How do you grip a patch of protein where oily side chains sit right beside charged ones? Covering nonpolar surface is usually favorable, but any polar group buried along the way loses its water and needs a new partner. That is the problem at this site on eL30, a protein of the archaeal large ribosomal subunit, and the candidate is a 94-residue minibinder. All structures and binding changes here are a computer model's predictions, not observations.

The target: MVKTRSRKKGKRGGPEKSTLSTIPREIRRAVDTGKVVFGSRQGIDFAEKEGKAKLLVVSSNCPKDLKETVENNCKKSQTAFFEFTGTSVELGSLCGKPFLVAVLSVLDEGNSDILKVIGKK

The starting binder: QKGKYRKLIEYKKIGDFEYKVRKGEFDKKGKVDVVQSFYEKGKKLLSIPLRLSRKDFEEFLNAIEDFPLVKVLESLKRNSPELYKKFKKALKEQ

Backbone model:
């Protein structure tokens, strides 16, 4: 008797789903495998002056004036901008840092797909 | 780290508000103990201890610029708009 069905395999690992778990995972991957800097001052300089920032990310509780400054800089420098749904505590923790992070900048996405999941959707 | 002698590496004061960052010495693992303390009228409001690698310490200094300034500015903006403007200008133009 020949088996006509192989064992069922997990259905996970199929199409990438656009969820918080996907974007946070890609941010962490950029931190681990790419080059990320922290703080709005460095981020703005890399975006505006050097053209090296590919993405600026702000926390959900980033101070309003600072968020507006970062977002306007991104529009002017044609740099991608993303507001992370978590707080500055959560963004810092996501990046493996024991301190608050209001703003981070991706200079090199490394092995992450962060630019695809944010920019294409 | 014995004694926890902490070197003051950052001090900002505006009116009744003080912000201090103190660090110990880097240990043989390349880690340093750091504490952030916030005061109003000499009373400690908040103290945040951290243990950081040398790289994380440098990143911390850059990241935290976004927070102590905002907290101080928010308090000054409501209570003393003139000092708020002076402090904001001084910090932006350093």
């Amino acid at each position: 008797m020949v088996k006509t069905r192989s064992r069922k395999k997990g259905k996970r690992g199929g199409p990438e789903k656009s969820t918080l778990s996907t974007i946070p995972r890609e941010i962490r991957r950029a931190v681990d495998t790419g080059k990320v800097v922290f703080g709005s001052r460095q981020g703005i300089d890399f975006a505006e002056k050097e053209g090296k920032a590919k993405l600026l990310v702000v926390s959900s509780n980033c101070p309003k004036d600072l968020k507006e400054t970062v977002e306007n800089n991104c529009k002017k420098s044609q740099t991608a901008f993303f507001e992370f749904t978590g707080t500055s505590v959560e963004l810092g923790s996501l990046c493996g840092k024991p301190f608050l992070v209001a703003v981070l900048s991706v200079l090199d996405e490394g092995n992450s797909d962060i630019l695809k999941v944010i920019g294409k959707k | 780290q014995k004694g926890k002698y902490r070197k003051l590496i950052e001090y900002k004061k505006i009116g009744d508000f003080e912000y201090k960052v103190r660090k110990g010495e880097f240990d043989k693992k390349g880690k340093v103990d750091v504490v952030q303390s916030f005061y109003e009228k000499g009373k400690k409001l908040l103290s945040i201890p951290l243990r950081l690698s040398r790289k994380d310490f440098e990143e911390f200094l850059n990241a935290i610029e976004d927070f102590p300034l905002v907290k101080v500015l928010e308090s000054l903006k409501r209570n003393s708009p003139e000092l708020y403007k002076k402090f904001k200008k001084a910090l932006k133009e350093q």

At the outset, the binder's first helix makes most of the contacts. Its Phe60 and Ala63 rest on the target's Phe99, its Asp56 and Glu59 form salt bridges with the target's Lys97, and its Asp66 hydrogen-bonds to the target's Ser40. From the fourth strand, binder Leu50 and Leu52 lean on the target's Pro98. Every mutant is compared with the working design, the best one so far.

The first mutant combines p.Leu52Ile and p.Asp66Arg, and relative to the working design it is predicted to bind far worse. The model finds no convincing way to dock it. Arginine cannot accept the hydrogen bonds that Asp66 can, and it brings positive charge near the target's Arg41, though the reshaped contact with Pro98 could also be responsible.

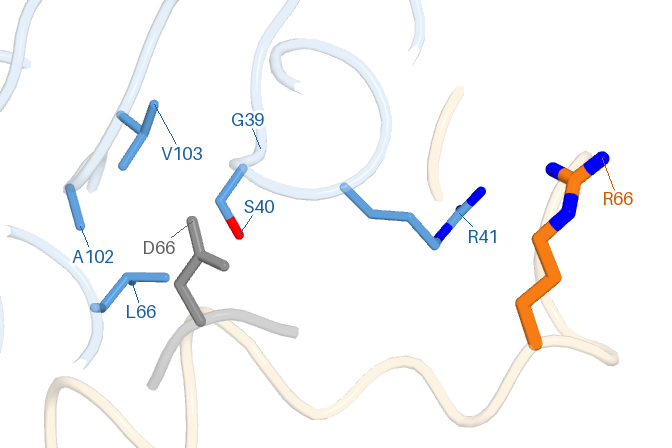
The p.Asp66Arg edit laid onto the earlier pose near target Ser40 and Arg41, with the old side chain gray, the new one orange and target residues blue. In every panel, a dashed line is a polar contact in that particular model; the text follows the consensus of the predictions, so the two can differ.

Next, p.Leu50Val with p.Asp66Trp is expected to leave binding about as it is. The shorter Val50 only grazes the target's Pro98. Trp66 gives up the hydrogen bonds to Ser40 but still lies against the target's Leu66, so nonpolar contact may make up for the loss. The working design stays.

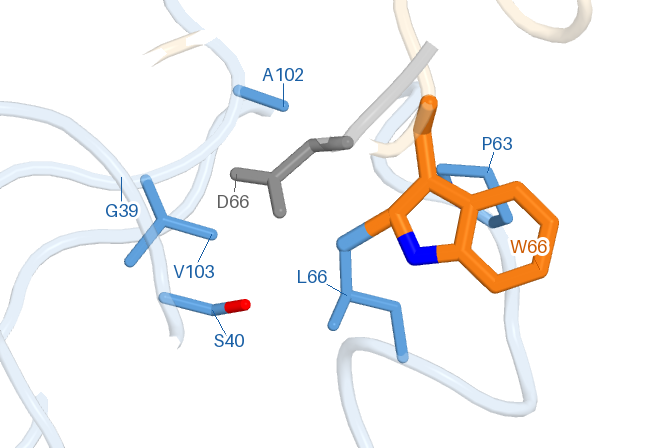
The p.Asp66Trp edit with target Ser40, Pro63 and Leu66.

Modelling p.Leu50His with p.Leu52His suggests much poorer binding, and no reliable complex emerges. Both leucines had covered the target's Pro98. Two polar imidazoles are probably a poor match for its hydrocarbon ring, and they may unsettle the binder's own strand too.

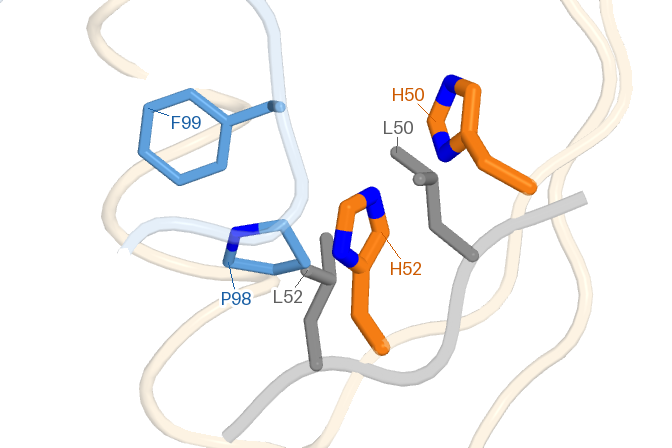
The p.Leu50His and p.Leu52His edits with target Pro98 and Phe99.

The binder is now changed by p.Glu59Asp and p.Ala63Ser. What follows for predicted binding is severe impairment, with the docking left uncertain. One edit shortens the acid that reaches the target's Phe38 and Lys97, while the other adds a hydroxyl beside Phe99. Both look mild, and this pair cannot tell us which matters.

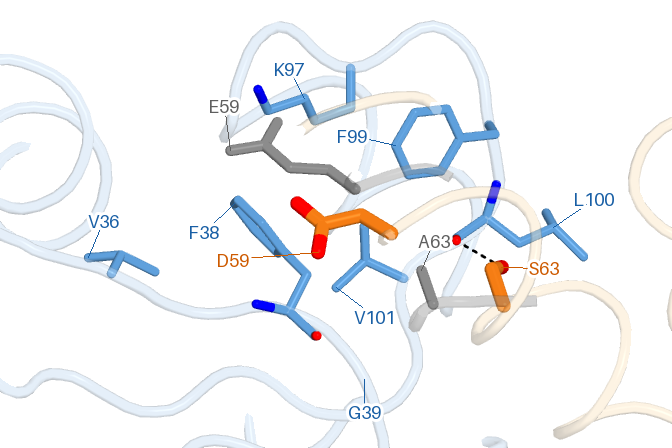
The p.Glu59Asp and p.Ala63Ser edits with target Phe38, Lys97 and Phe99.

With p.Asp56Leu and p.Ala63Leu, the computed outcome is a steep decline, again without a trustworthy structure. Leucine at 56 cannot form the salt bridge to the target's Lys97. At 63 it puts a branched, wholly nonpolar group where a methyl met Phe99, close to target backbone that may be costly to bury.

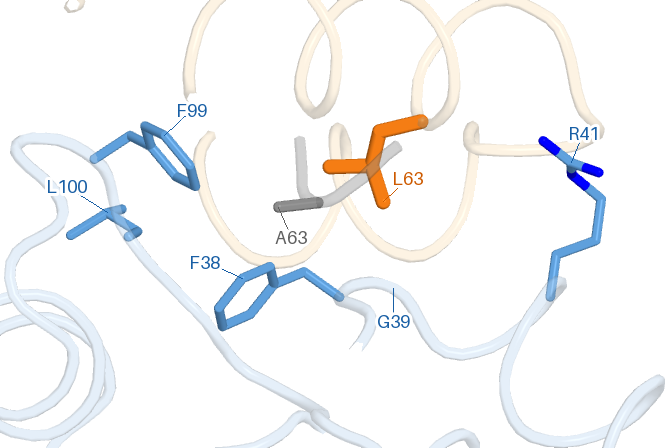
The p.Ala63Leu edit laid onto the earlier pose near target Phe38, Gly39 and Phe99.

Relative to the working design, p.Leu52Tyr with p.Glu59Trp seems to strongly disfavor complex formation, and the model cannot settle on an arrangement. Large rings replace the leucine on the target's Pro98 and the acid paired with Lys97. Crowding and the lost charge are both plausible causes.

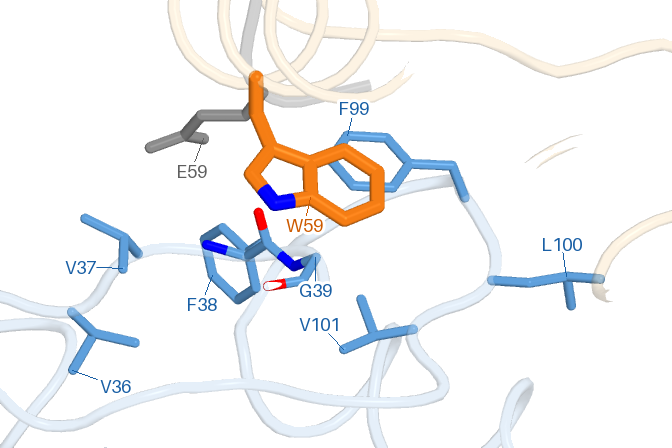
The p.Glu59Trp edit laid onto the earlier pose near target Phe38 and Phe99.

What p.Glu59Asp with p.Asp66Lys does to predicted binding is reduce it sharply. There is no dependable complex to inspect. Like arginine earlier, lysine reverses the charge facing the target's Ser40, near Arg41. That is a reasonable suspect, but the shortened acid at 59 has also appeared in an earlier failed pair.

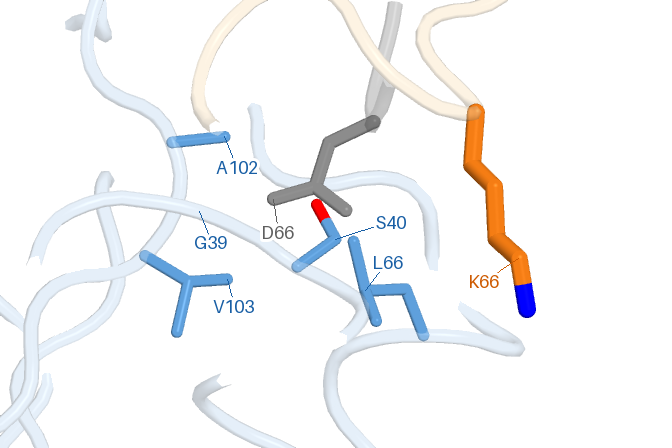
The p.Asp66Lys edit with target Gly39, Ser40 and Leu66.

The pair p.Asn62Val and p.Val70Met is expected to weaken binding greatly, leaving the binder without a clear placement. Asn62 had rested against the target's Gln42, and Val70 only brushed its Pro63. Such modest contacts do not explain so large a drop.

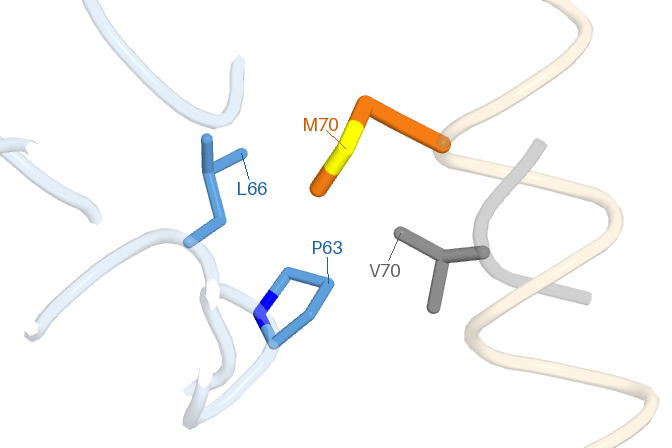
The p.Val70Met edit laid onto the earlier pose near target Pro63 and Leu66.

Modelling p.Asn62Met with p.Asp66Tyr points to far poorer binding and gives no credible docking. The edits remove an amide beside the target's Gln42 and the acid bonded to Ser40. Since tryptophan was tolerated at 66, bulk there is an incomplete explanation. Both mutants lacking Asn62 fare badly, although neither isolates it.

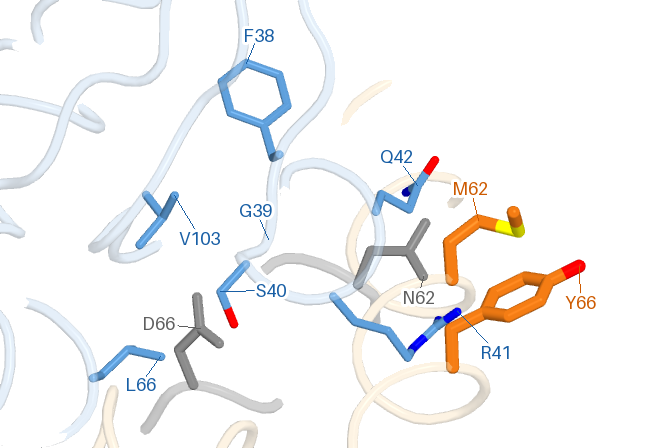
The p.Asn62Met and p.Asp66Tyr edits laid onto the earlier pose near target Ser40, Arg41 and Gln42.

Now the binder takes p.Phe60Leu and p.Glu65Met, and predicted binding is badly impaired. The model offers no firm structure. The edits remove both an aromatic ring lying on the target's Phe99 and a salt bridge to its Arg41, and either loss could count.

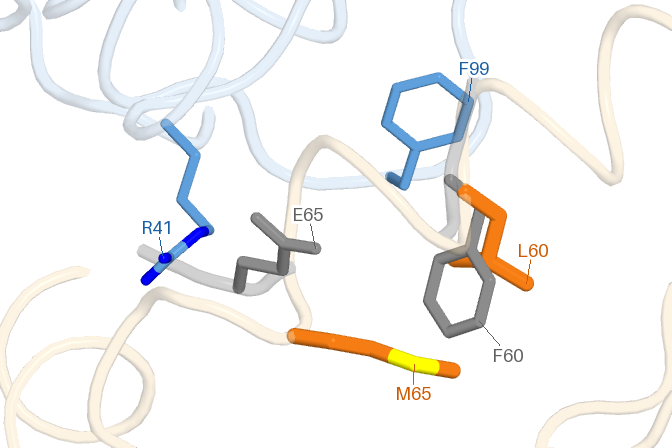
The p.Phe60Leu and p.Glu65Met edits with target Arg41 and Phe99.

With p.Arg22Asn and p.Ala63Asn, the computed outcome is an improvement. Where alanine touched only the target's Phe99, Asn63 also nestles against Phe38 and Gly39 and hydrogen-bonds to the backbone of Gly39 and Leu100. An amide both donates and accepts, with a reach that serine lacks and a polarity that leucine lacks. Elsewhere, binder Asp56 gains contact with Pro98, while binder Asp66 and Phe67 lose the target's Leu66 and Leu100, respectively.

Position 22, on the second strand, makes no lasting target contact either way, so Asn63 is the likelier cause, though it is not tested alone. Both edits enter the working design.

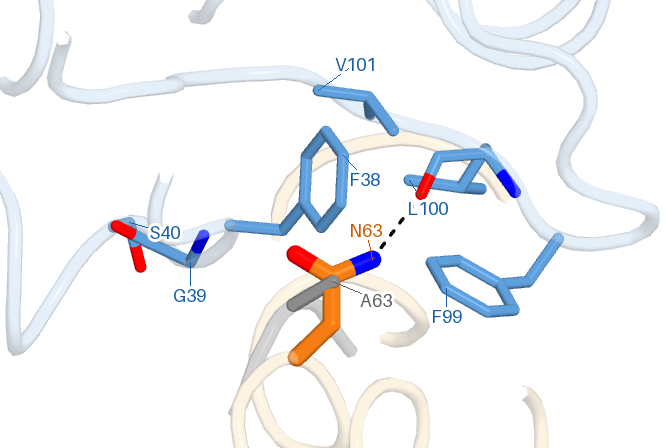
The p.Ala63Asn edit with target Phe38, Gly39, Phe99 and Leu100.

Relative to this new working design, p.Glu59Asp with p.Lys88Arg seems to favor complex formation in the model. Asp59 keeps the salt bridge to the target's Lys97 and the contacts with Phe38 and Phe99, and now also packs against Lys97 itself. Binder Arg88, in the second helix, has no steady target contact, just like the lysine before it.

The shorter acid may fit more snugly. Its two earlier failures came with other partner edits and before Asn63, so its value may depend on context. Both edits are kept.

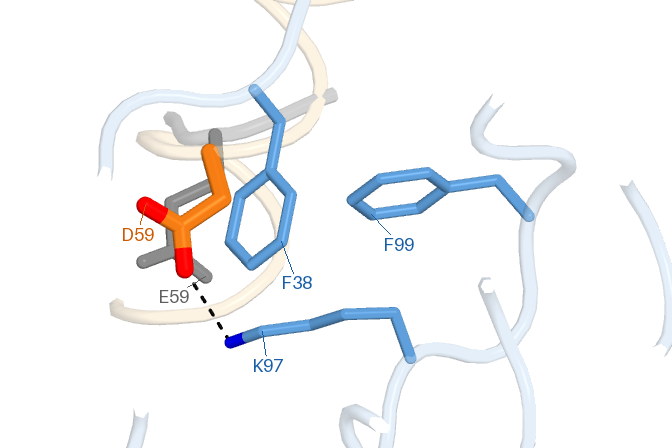
The p.Glu59Asp edit with target Phe38, Lys97 and Phe99.

What p.Phe60Ile with p.Leu69Phe does to predicted binding is cut it drastically, and no reliable arrangement is found. Leu69 had only skimmed the target's Ser40, Pro63 and Leu66, so a ring there might crowd them. This is also the second heavy loss in which Phe60 becomes aliphatic, suggesting that the target's Phe99 prefers an aromatic neighbor.

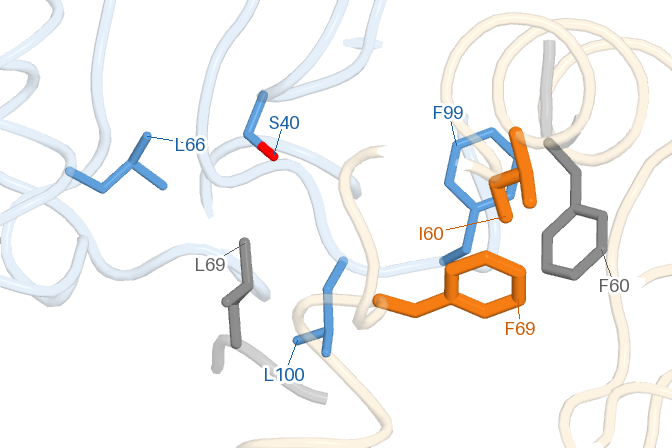
The p.Phe60Ile and p.Leu69Phe edits laid onto the earlier pose near target Ser40, Leu66 and Phe99.

The pair p.Glu40Phe and p.Ile48Asn is expected to improve binding. These positions lie on the binder's third and fourth strands, and neither touches the target consistently, before or after. The contacts do not explain the gain, though an effect on the binder's own fold is possible. Both edits are carried forward.

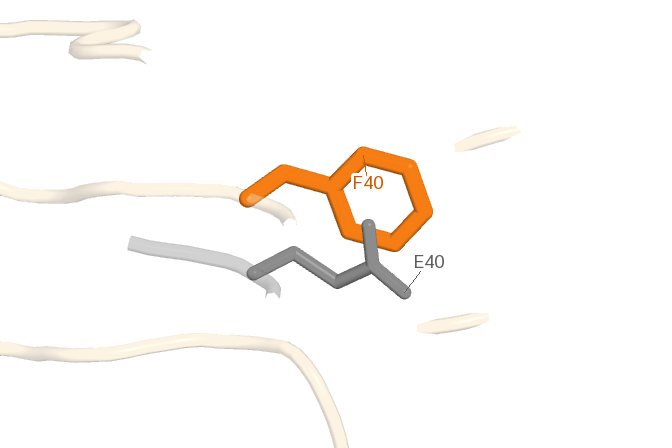
The p.Glu40Phe edit, with no target residue close enough to draw.

Modelling p.Lys7Glu with p.Val35Asn suggests essentially unchanged binding. On the binder's first and third strands, neither the old nor the new side chains make steady contact with the target, which fits the lack of effect. The edits are not kept.

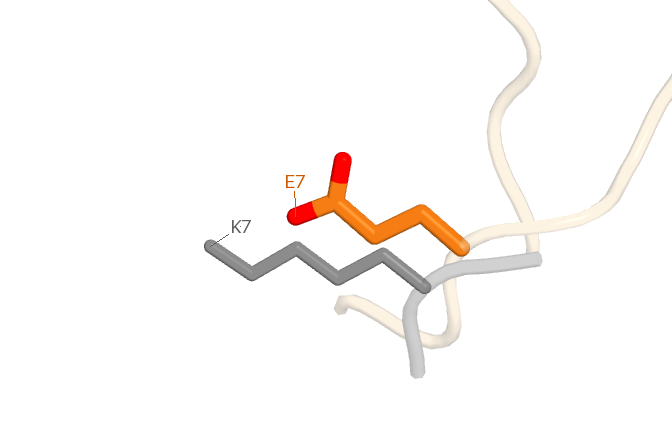
The p.Lys7Glu edit, with no target residue near enough to show.

The binder is changed by p.Asn63Tyr and p.Glu74Tyr, and what follows is a major loss of predicted binding. Tyr63 lies on the target's Phe99 and Leu100, but both backbone hydrogen bonds are gone, along with the contacts to Phe38 and Gly39. Tyr74 loses the hydrogen bond that glutamate made to the target's Asn61. Extra aromatic surface apparently cannot replace these polar links, and the working design stands.

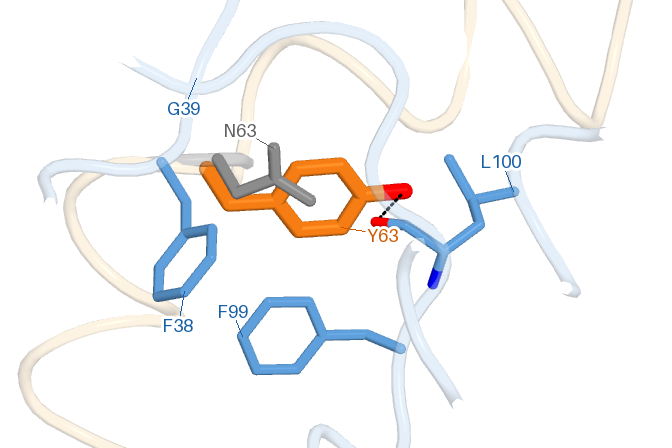
The p.Asn63Tyr edit with target Phe38, Gly39, Phe99 and Leu100.

With p.Leu50Phe and p.Asp59Asn, the computed outcome is a large decline. Phe50 packs on the target's Phe99, which leucine barely reached, and binder Leu52 and Glu74 pick up contact with Phe99 and Asn61, respectively. But Asn59 keeps only Phe38, losing Phe99 and all contact with Lys97, salt bridge included. Asparagine has nearly the shape of aspartate, so the missing charge is the natural suspect, though Phe50 may contribute.

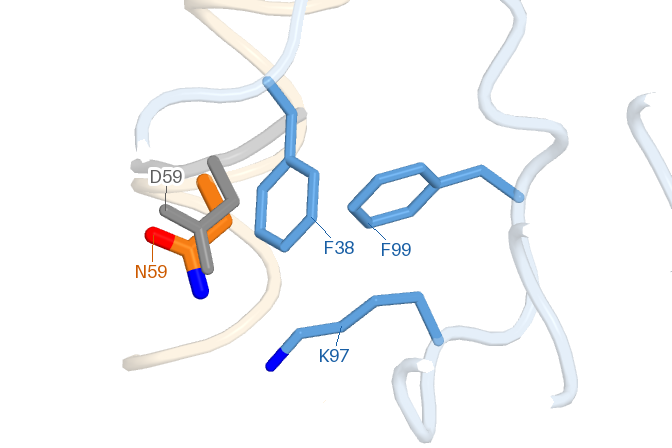
The p.Asp59Asn edit with target Phe38, Lys97 and Phe99.

The best design overall carries p.Arg22Asn, p.Glu40Phe, p.Ile48Asn, p.Glu59Asp, p.Ala63Asn and p.Lys88Arg. It is predicted to bind far better than the starting binder, with a confidently modelled interface.

Its sequence: QKGKYRKLIEYKKIGDFEYKVNKGEFDKKGKVDVVQSFYFKGKKLLSNPLRLSRKDFEDFLNNIEDFPLVKVLESLKRNSPELYKKFRKALKEQ

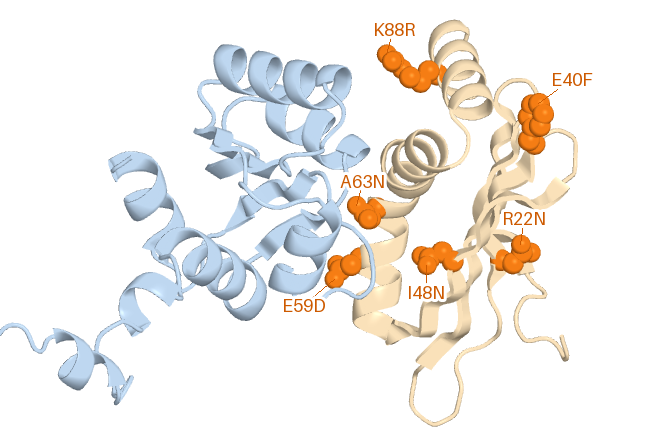
The final complex, with the target pale blue, the binder pale orange and side chains that differ from the start as orange spheres.

So what does this target want? The predictions favor a helix that covers the target's Phe38 and Phe99 while giving nearby polar groups their partners. At binder position 63, that means asparagine, bonded to the backbone of Gly39 and Leu100. They favor acids at 56 and 59 for the target's Lys97, with aspartate at 59 once Asn63 is present, plus phenylalanine at 60 against Phe99 and leucine at 52 against Pro98. Binder Asp66 holds the target's Ser40, although tryptophan is tolerated there in one pairing. Binder Val70 and Lys71 rest on the target's Leu100, and Glu74 bonds to its Asn61.

The predictions disfavor mutants that neutralize 56 or 59, put positive charge at 66, remove the ring at 60, replace Leu52 or Asn62, or put serine, leucine or tyrosine at 63. Because every edit comes in a pair, these are leads rather than verdicts on single residues.